# Designing a nanobody against a cofactor biosynthesis protein

The target was the dinitrogenase iron-molybdenum cofactor biosynthesis protein.

Target sequence: MKIAVAMENGNVCEHFGHAPAYVIYTVKEGNIVSKEGLTNPGHTPGFLPKWMSGMGIDVIIAGGMGPRAVELFKEQGVTPIIGAKGPVEEVVQKYCEGSLQTGQSTCNHH

Starting nanobody, numbered sequentially rather than by an antibody scheme: QVQLVESGGALVQPGGSLRLSCAASGFTGPIIKMRWYRQAPGKEREWVAGIAWNSGITSYEDSVKGRFTISRDDARNTVYLQMNSLKPEDTAVYYCAAVSPNPANPPYLLEYWGQGTQVTVSS

Co-folded model of the target and the binder:
């Protein structure tokens, strides 16, 4: 499983499409086995979901993401996780452990 | 219990064709995508093809493009791999995999695997 994180200065970037870089973690059996850094290619926001899907990415983690980008990721079979904060490796570790809090409402308080 | 059951593996001659099937059952949440992998003796398991479940968008590893086609039957929760122009290098155990949300923590994804089906292309 491959997990991409929008990154700025080692932390999860608040803006998915404007992040200077992404880091891709390869996870096997709940363990991080490798990572690869990528510079943001500078294309339009509609390009990134298809590009990341083509790299075999399963999950994209960011602080924030526009609703159209969310739809495009879902169409590509990439699961967006929004509202994540802090050092990228810690966030990925918590996701792998099943303990990452995404800021999702658990009820209908919209 | 989630189950993935592959079928259709056989012995074929070079240039032949096979269709693999993978029937999925026991999922309580949506299937996000399904994939085919293969593992040749003494090699690491490698990705072959994938399909995003709801959109039907497909993707392929370069060595199988134009020869292999992944498709789905969403009414039966089944994915297919049509393999044409088979070569001896395609000999492997073919595995089906599915990605779906963890029912206990839906933002977290789980990956499920079948037991595999043997494809042998005789030289």
């Amino acid at each position: 499983m491959k997990i991409a994180v929008a990154m700025e200065n080692g932390n999860v970037c608040e803006h998915f499409g404007h992040a200077p870089a992404y880091v891709i973690y390869t996870v096997k059996e709940g363990n991080i086995v490798s990572k690869e850094g990528l510079t943001n290619p500078g294309h339009t926001p509609g390009f990134l979901p298809k590009w990341m899907s083509g790299m075999g990415i399963d999950v994209i983690i960011a602080g924030g993401m526009g609703p159209r980008a969310v739809e495009l990721f879902k169409e590509q079979g990439v699961t967006p996780i929004i509202g994540a904060k802090g050092p990228v490796e810690e966030v990925v570790q918590k996701y792998c452990e099943g303990s990452l809090q995404t800021g999702q409402s658990t009820c209908n308080h919209h | 219990q989630v189950q993935l059951v592959e079928s259709g593996g056989a012995l074929v001659q070079p240039g032949g064709s096979l269709r693999l099937s993978c029937a999925a059952s026991g999922f309580t949440g949506p299937i996000i995508k399904m994939r085919w992998y293969r593992q040749a003796p003494g090699k690491e398991r490698e990705w072959v093809a994938g399909i995003a479940w709801n959109s039907g968008i497909t993707s392929y590893e370069d060595s199988v493009k134009g020869r292999f086609t992944i498709s789905r039957d969403d009414a039966r929760n089944t994915v297919y791999l049509q393999m044409n122009s088979l070569k001896p290098e395609d000999t492997a155990v073919y595995y089906c995999a599915a990605v779906s949300p963890n029912p206990a923590n839906p933002p977290y994804l789980l990956e499920y695997w079948g037991q595999g089906t043997q494809v042998t292309v005789s030289s």

All structures and changes in binding described here were computed, not measured.

## CDR3 and the CDR1 salt bridges

In step 1, L109E lowered the starting binder's predicted affinity. Leu109, in CDR3, had rested against target Val59 and Thr79 and made a backbone hydrogen bond to target Tyr95. The glutamate variant could not be placed reliably, so its contacts were unknown, but a charge probably suited this nonpolar patch poorly.

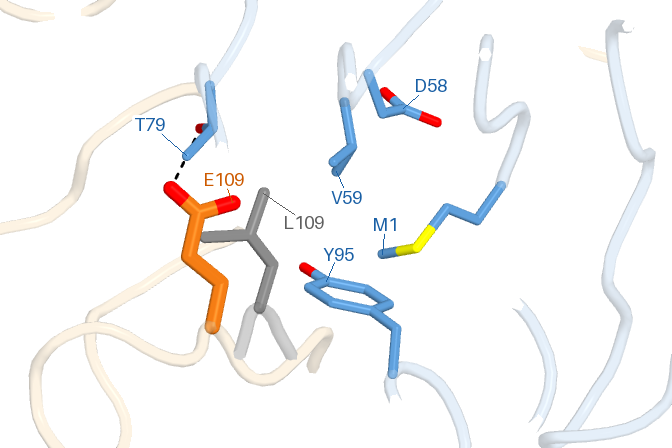
L109E, with the old side chain in gray, the new one in orange, and target residues including Val59, Thr79 and Tyr95 in blue. The close-ups each come from a single predicted structure, whose polar contacts are dashed; a bond that most other predictions lack is treated as absent in the text.

Step 2 combined K33E and L109A, and against the starting design this variant lost heavily on predicted affinity. Binder Lys33, in CDR1, had formed a salt bridge with target Asp58 and a hydrogen bond to the backbone of target Gly77. Again no trustworthy structure emerged. Glutamate could have repelled Asp58, and alanine could have left a gap beside target Val59, but their shares of the loss could not be separated.

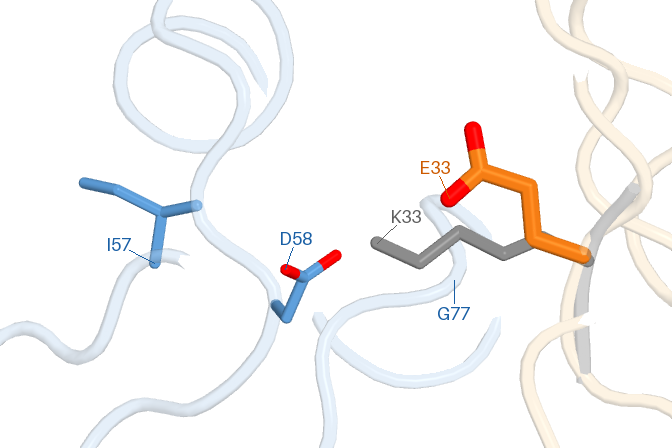
K33E, with the variant overlaid on the earlier design's pose, beside target Ile57, Asp58 and Gly77.

In step 3, the Y108W variant's modelled grip on the target was looser than before. Binder Tyr108 had lain against target Tyr95, Cys96 and Gly98. Tryptophan kept Tyr95 and Gly98 but lost Cys96, which suggested that the larger ring fitted less well.

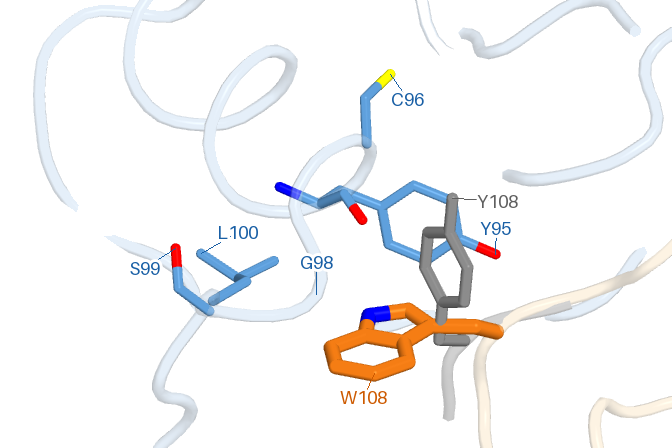
Y108W beside target Tyr95, Cys96 and Gly98.

When P107Y was made in step 4, predicted binding went down. Binder Pro107 had only grazed target Ile81 and Tyr95, whereas tyrosine made a backbone hydrogen bond to Tyr95, so the contacts did not explain the loss. The starting design remained the best so far.

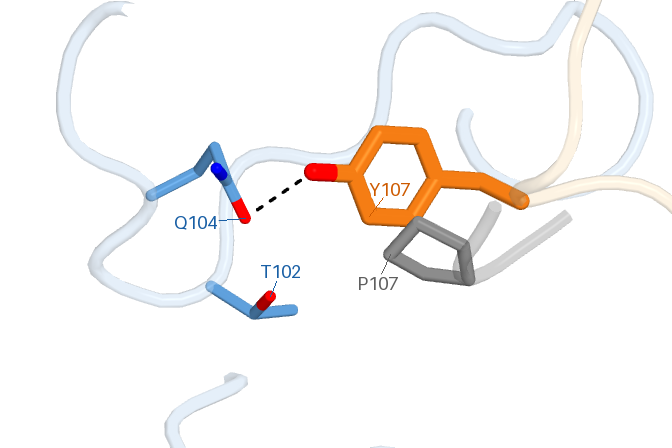
P107Y near target Thr102 and Gln104.

With Y108L, in step 5, the binder was expected to bind more avidly. Leucine stayed against target Tyr95 and Cys96 and gave up Gly98. Set beside the tryptophan result, this suggested that a compact hydrophobic side chain reaching Cys96 suited the site better than a broad ring. Y108L was carried forward.

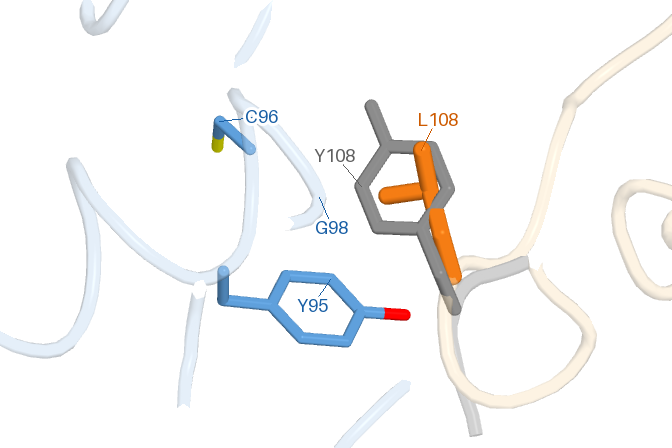
Y108L beside target Tyr95, Cys96 and Gly98.

In step 6, V99I and N102R together made predicted binding stronger, and both were kept. Binder Val99 had scarcely reached target Asp58, while the longer isoleucine packed against it. Neither asparagine nor arginine at binder position 102 held a lasting contact with the target.

Elsewhere, binder Arg35 gained a hydrogen bond to the backbone of target Gly56, and binder Pro106 settled onto target Ile81 and Leu100, although binder Asn105 lost its hydrogen bond to the backbone of target Gly98. The loop may have seated itself better, but neither mutation could be credited alone.

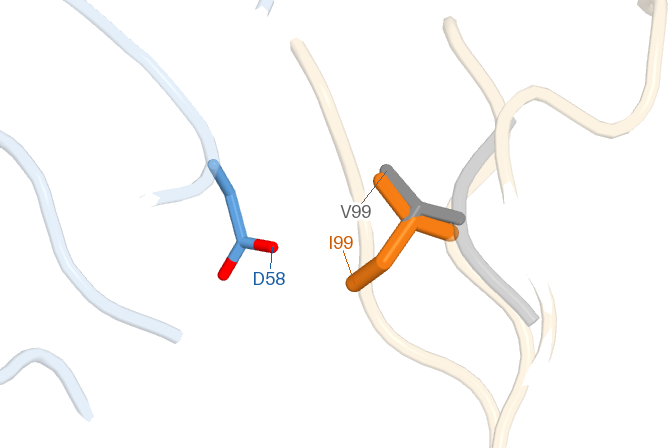
V99I next to target Asp58.

Step 7 introduced R35K, which raised predicted affinity and gave a new best design so far. Lysine kept the salt bridge to target Asp58 but not arginine's hydrogen bond to target Gly56. Binder Leu109 lost a contact with Asp58, while Trp47, in the binder's framework, came to rest on target Gly54, Met55 and Gly56. The slimmer cation possibly let that ring approach a stretch where glycines left the backbone accessible.

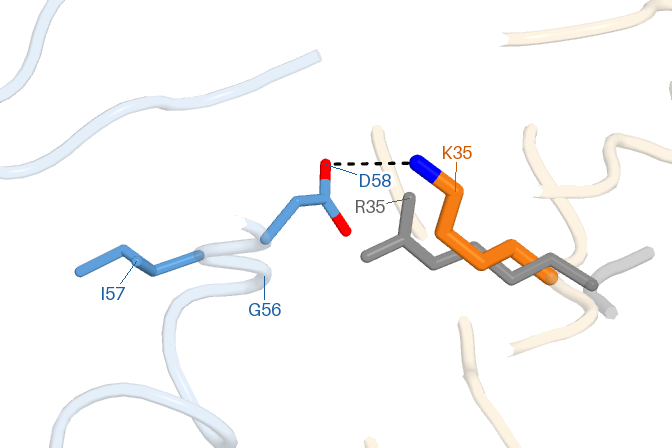
R35K beside target Gly56, Ile57 and Asp58.

## CDR2 and the CDR3 contacts around target Thr79

Against the best design so far, the S59E variant of step 8 lost on predicted affinity and was dropped. Binder Ser59, in CDR2, had only brushed target Ser53 and Gly54. Glutamate packed against both, but binder Lys33 lost its hydrogen bond to the backbone of target Gly77. The added packing perhaps failed to repay that loss and the cost of taking water away from a carboxylate.

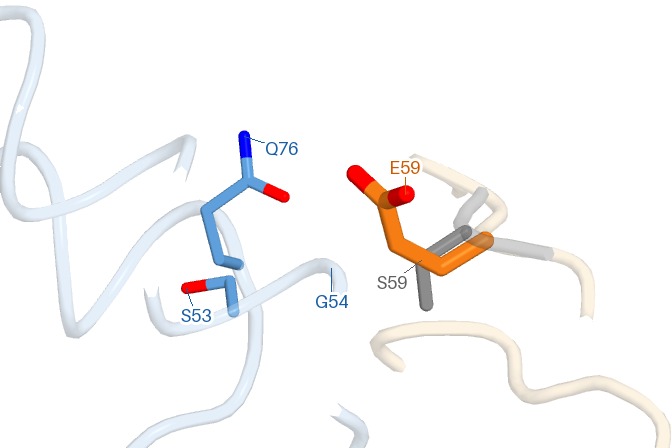
S59E near target Ser53, Gly54 and Gln76.

In step 9, the L109Y variant had a looser predicted hold on the target and was set aside. Tyrosine retained the contact with target Thr79 and the backbone hydrogen bond to target Tyr95, but no longer met target Val59. Nearby, binder Pro107 lost the packing on target Ile81 and the backbone hydrogen bond to Tyr95 that it had by then acquired. The ring seemed to displace its part of the loop.

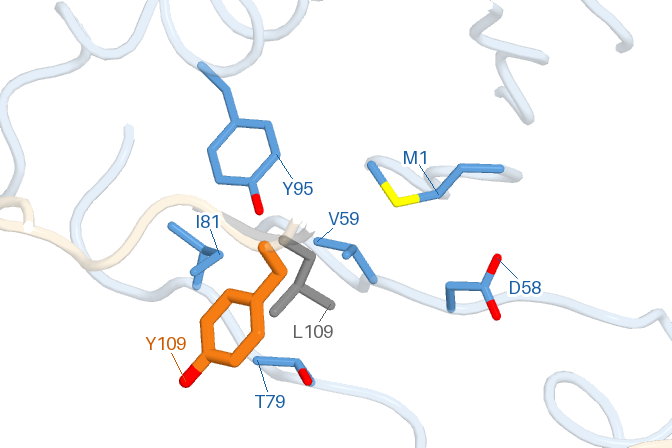
L109Y among target Val59, Thr79, Ile81 and Tyr95.

On making A52T in step 10, computed binding fell, so alanine stayed. Both residues touched target Gln76. With threonine, binder Lys33 gained packing against target Asp58, but binder Ser55 lost its packing against target Glu75. A branched side chain may have crowded this position and shifted CDR2.

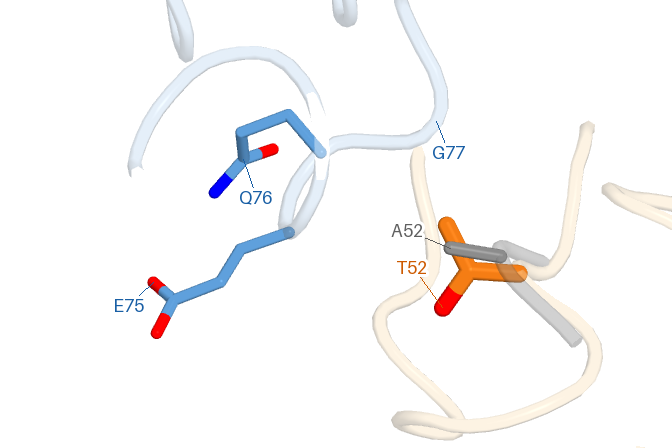
A52T beside target Glu75, Gln76 and Gly77.

With I57R, in step 11, the binder was predicted to bind about as before, and the mutation was not kept. Binder Ile57 had leaned on target Glu75, and arginine did likewise while adding a salt bridge. Water competes for both partners in an ion pair, which may explain why the new bridge brought no clear benefit.

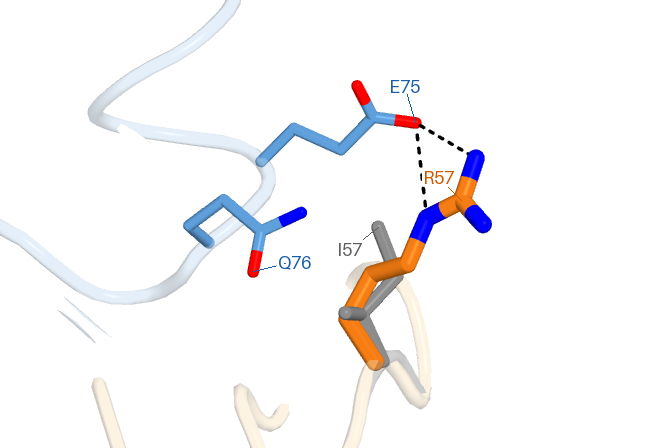
I57R beside target Glu75 and Gln76.

In step 12, P107N made no clear difference to predicted binding, and proline was retained. Asparagine preserved the backbone hydrogen bond to target Tyr95 and exchanged proline's packing against target Ile81 for a hydrogen bond to target Thr102. Binder Pro106 meanwhile lost contact with Ile81 and Thr102. The polar gain and the packing losses plausibly cancelled.

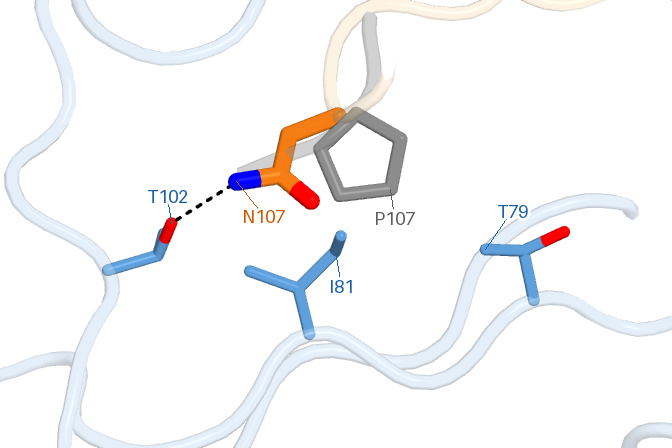
P107N near target Thr79, Ile81 and Thr102.

The effect of L109F, in step 13, was to lower predicted affinity, so leucine stayed. Like tyrosine, phenylalanine kept target Thr79 and the backbone bond to target Tyr95, lost target Val59, and cost binder Pro107 its hold on target Ile81 and Tyr95. New packing of binder Lys35 against target Asp58 did not make up for this. Because phenylalanine lacks a hydroxyl, the ring itself was the likelier problem in both variants.

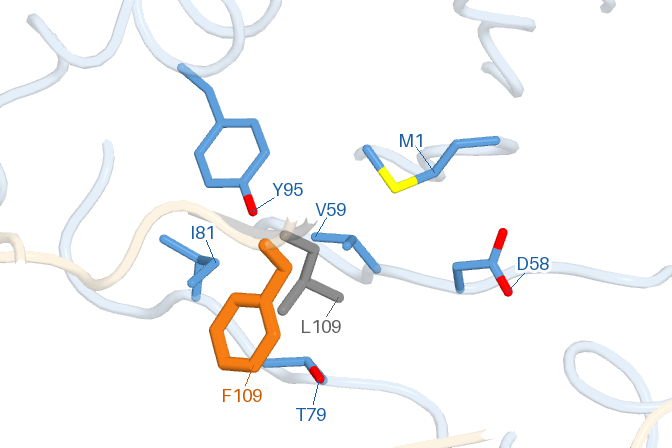
L109F among target Val59, Thr79, Ile81 and Tyr95.

In step 14, the S55N variant roughly tied with the best design so far on predicted affinity and was not adopted. Asparagine kept serine's hydrogen bond to the backbone of target Glu75 but not its packing there, and binder Ala52 parted from target Gln76. These packing contacts appeared dispensable here, so the loss at Glu75 might not have fully explained the A52T result.

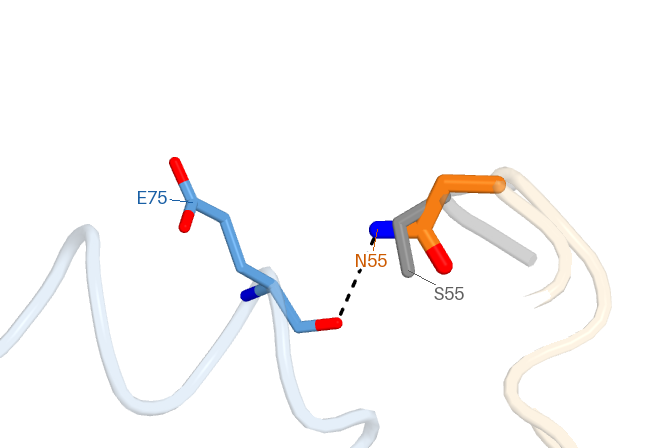
S55N next to target Glu75.

## Around target Asp58, Val59 and Glu75

In step 15, the I99E variant's predicted grip was neither clearly tighter nor looser, and isoleucine remained. Binder Ile99 had touched target Met1 and Asp58. Glutamate kept only Asp58, bringing like charges together, while binder Leu109 gained contact with target Met1 and lost target Thr79. Repulsion would ordinarily carry a penalty, and the contacts did not explain why none appeared.

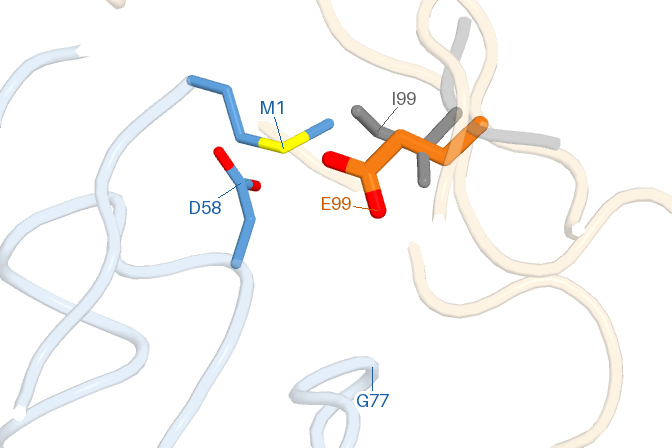
I99E near target Met1, Asp58 and Gly77.

When L109W was made in step 16, predicted binding dropped sharply, and the mutation was discarded. Tryptophan still touched target Thr79 but lost both target Val59 and the backbone hydrogen bond to target Tyr95. The disruption spread, as binder Ile99, Pro106 and Pro107 lost their packing against target Met1, Thr102 and Ile81, respectively. The largest ring probably prised much of CDR3 out of place.

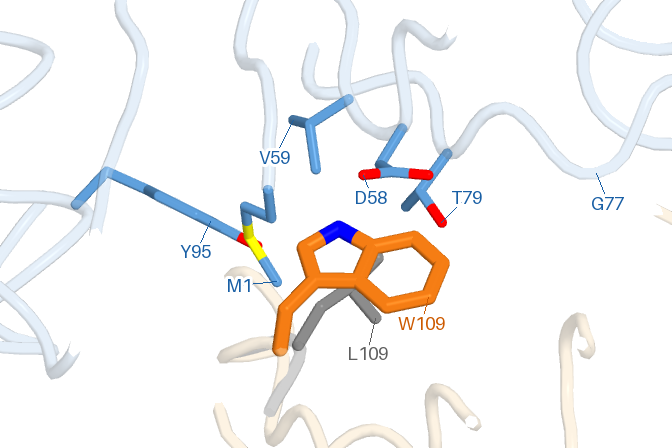
L109W among target Met1, Val59, Thr79 and Tyr95.

With I57S, in step 17, the binder was expected to bind much as before, and isoleucine was kept. Serine traded packing against target Glu75 for a hydrogen bond to target Gln76, which in turn lost contact with binder Ala52. Since isoleucine, arginine and serine fared alike, this position seemed tolerant of both size and polarity.

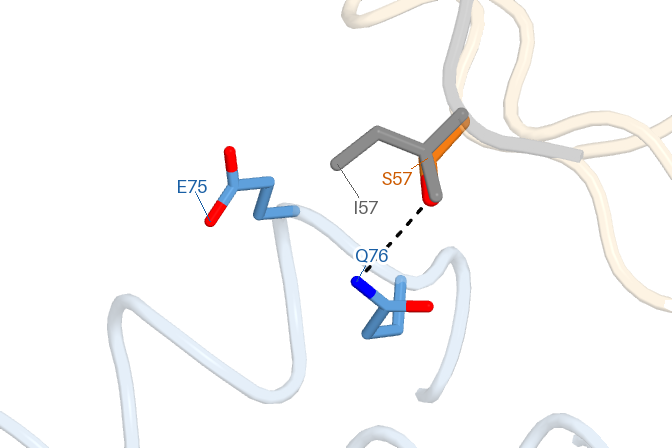
I57S beside target Glu75 and Gln76.

In step 18, L109V left predicted binding about the same and was not carried forward. Valine reproduced leucine's packing against target Val59 and Thr79 and its backbone hydrogen bond to target Tyr95. Binder Lys35 gained packing against target Asp58, while binder Lys33 lost its packing against target Gly77. A smaller aliphatic side chain apparently fitted where the rings had not.

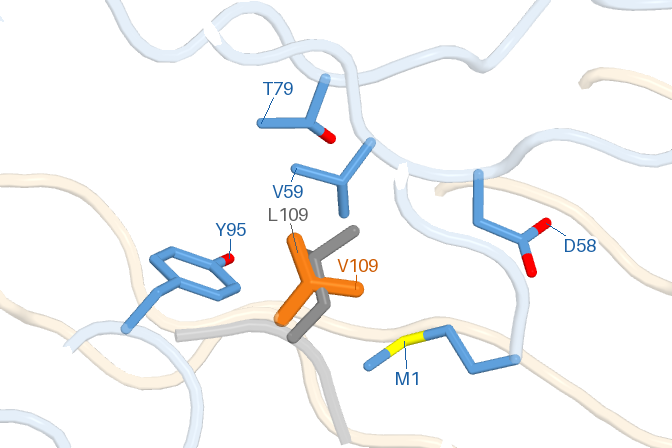
L109V among target Val59, Thr79 and Tyr95.

## The whole interface

The best design overall was the one reached in step 7, carrying R35K, V99I, N102R and Y108L. It was predicted to bind far better than the starting nanobody, and its interface was modelled with confidence.

Final sequence: QVQLVESGGALVQPGGSLRLSCAASGFTGPIIKMKWYRQAPGKEREWVAGIAWNSGITSYEDSVKGRFTISRDDARNTVYLQMNSLKPEDTAVYYCAAISPRPANPPLLLEYWGQGTQVTVSS

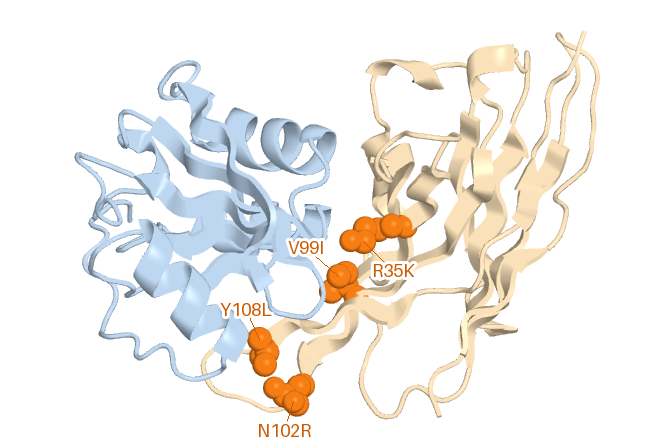
The final complex, with the target in pale blue, the binder in pale orange, and the side chains that differ from the start as orange spheres.

In CDR3, the predictions favored compact aliphatic side chains: leucine or valine at binder position 109 against target Val59 and Thr79, and leucine at 108 against target Tyr95 and Cys96. Binder Pro106 and Pro107 covered target Ile81, and backbone hydrogen bonds from binder positions 107 and 109 tied the loop to target Tyr95. Binder Ile99 and Arg102 were favored as a pair, although position 99 also accepted glutamate.

Opposite target Asp58, the favored design had positive charges at binder positions 33 and 35, with lysine preferred to arginine at 35. The binder's framework added Trp47 against target Gly54 to Gly56 and a salt bridge from Glu44 to target Lys28, though neither position was varied. In CDR2, facing target Glu75 and Gln76, positions 55 and 57 tolerated the mutations tried without benefiting from them.

The predictions argued against aromatic rings or glutamate at binder position 109, tryptophan at 108, tyrosine at 107, threonine at 52, glutamate at 59, and the combination of K33E with L109A. Overall, they favored modest hydrophobic side chains that preserved the loop's backbone hydrogen bonds, together with lysines facing target Asp58.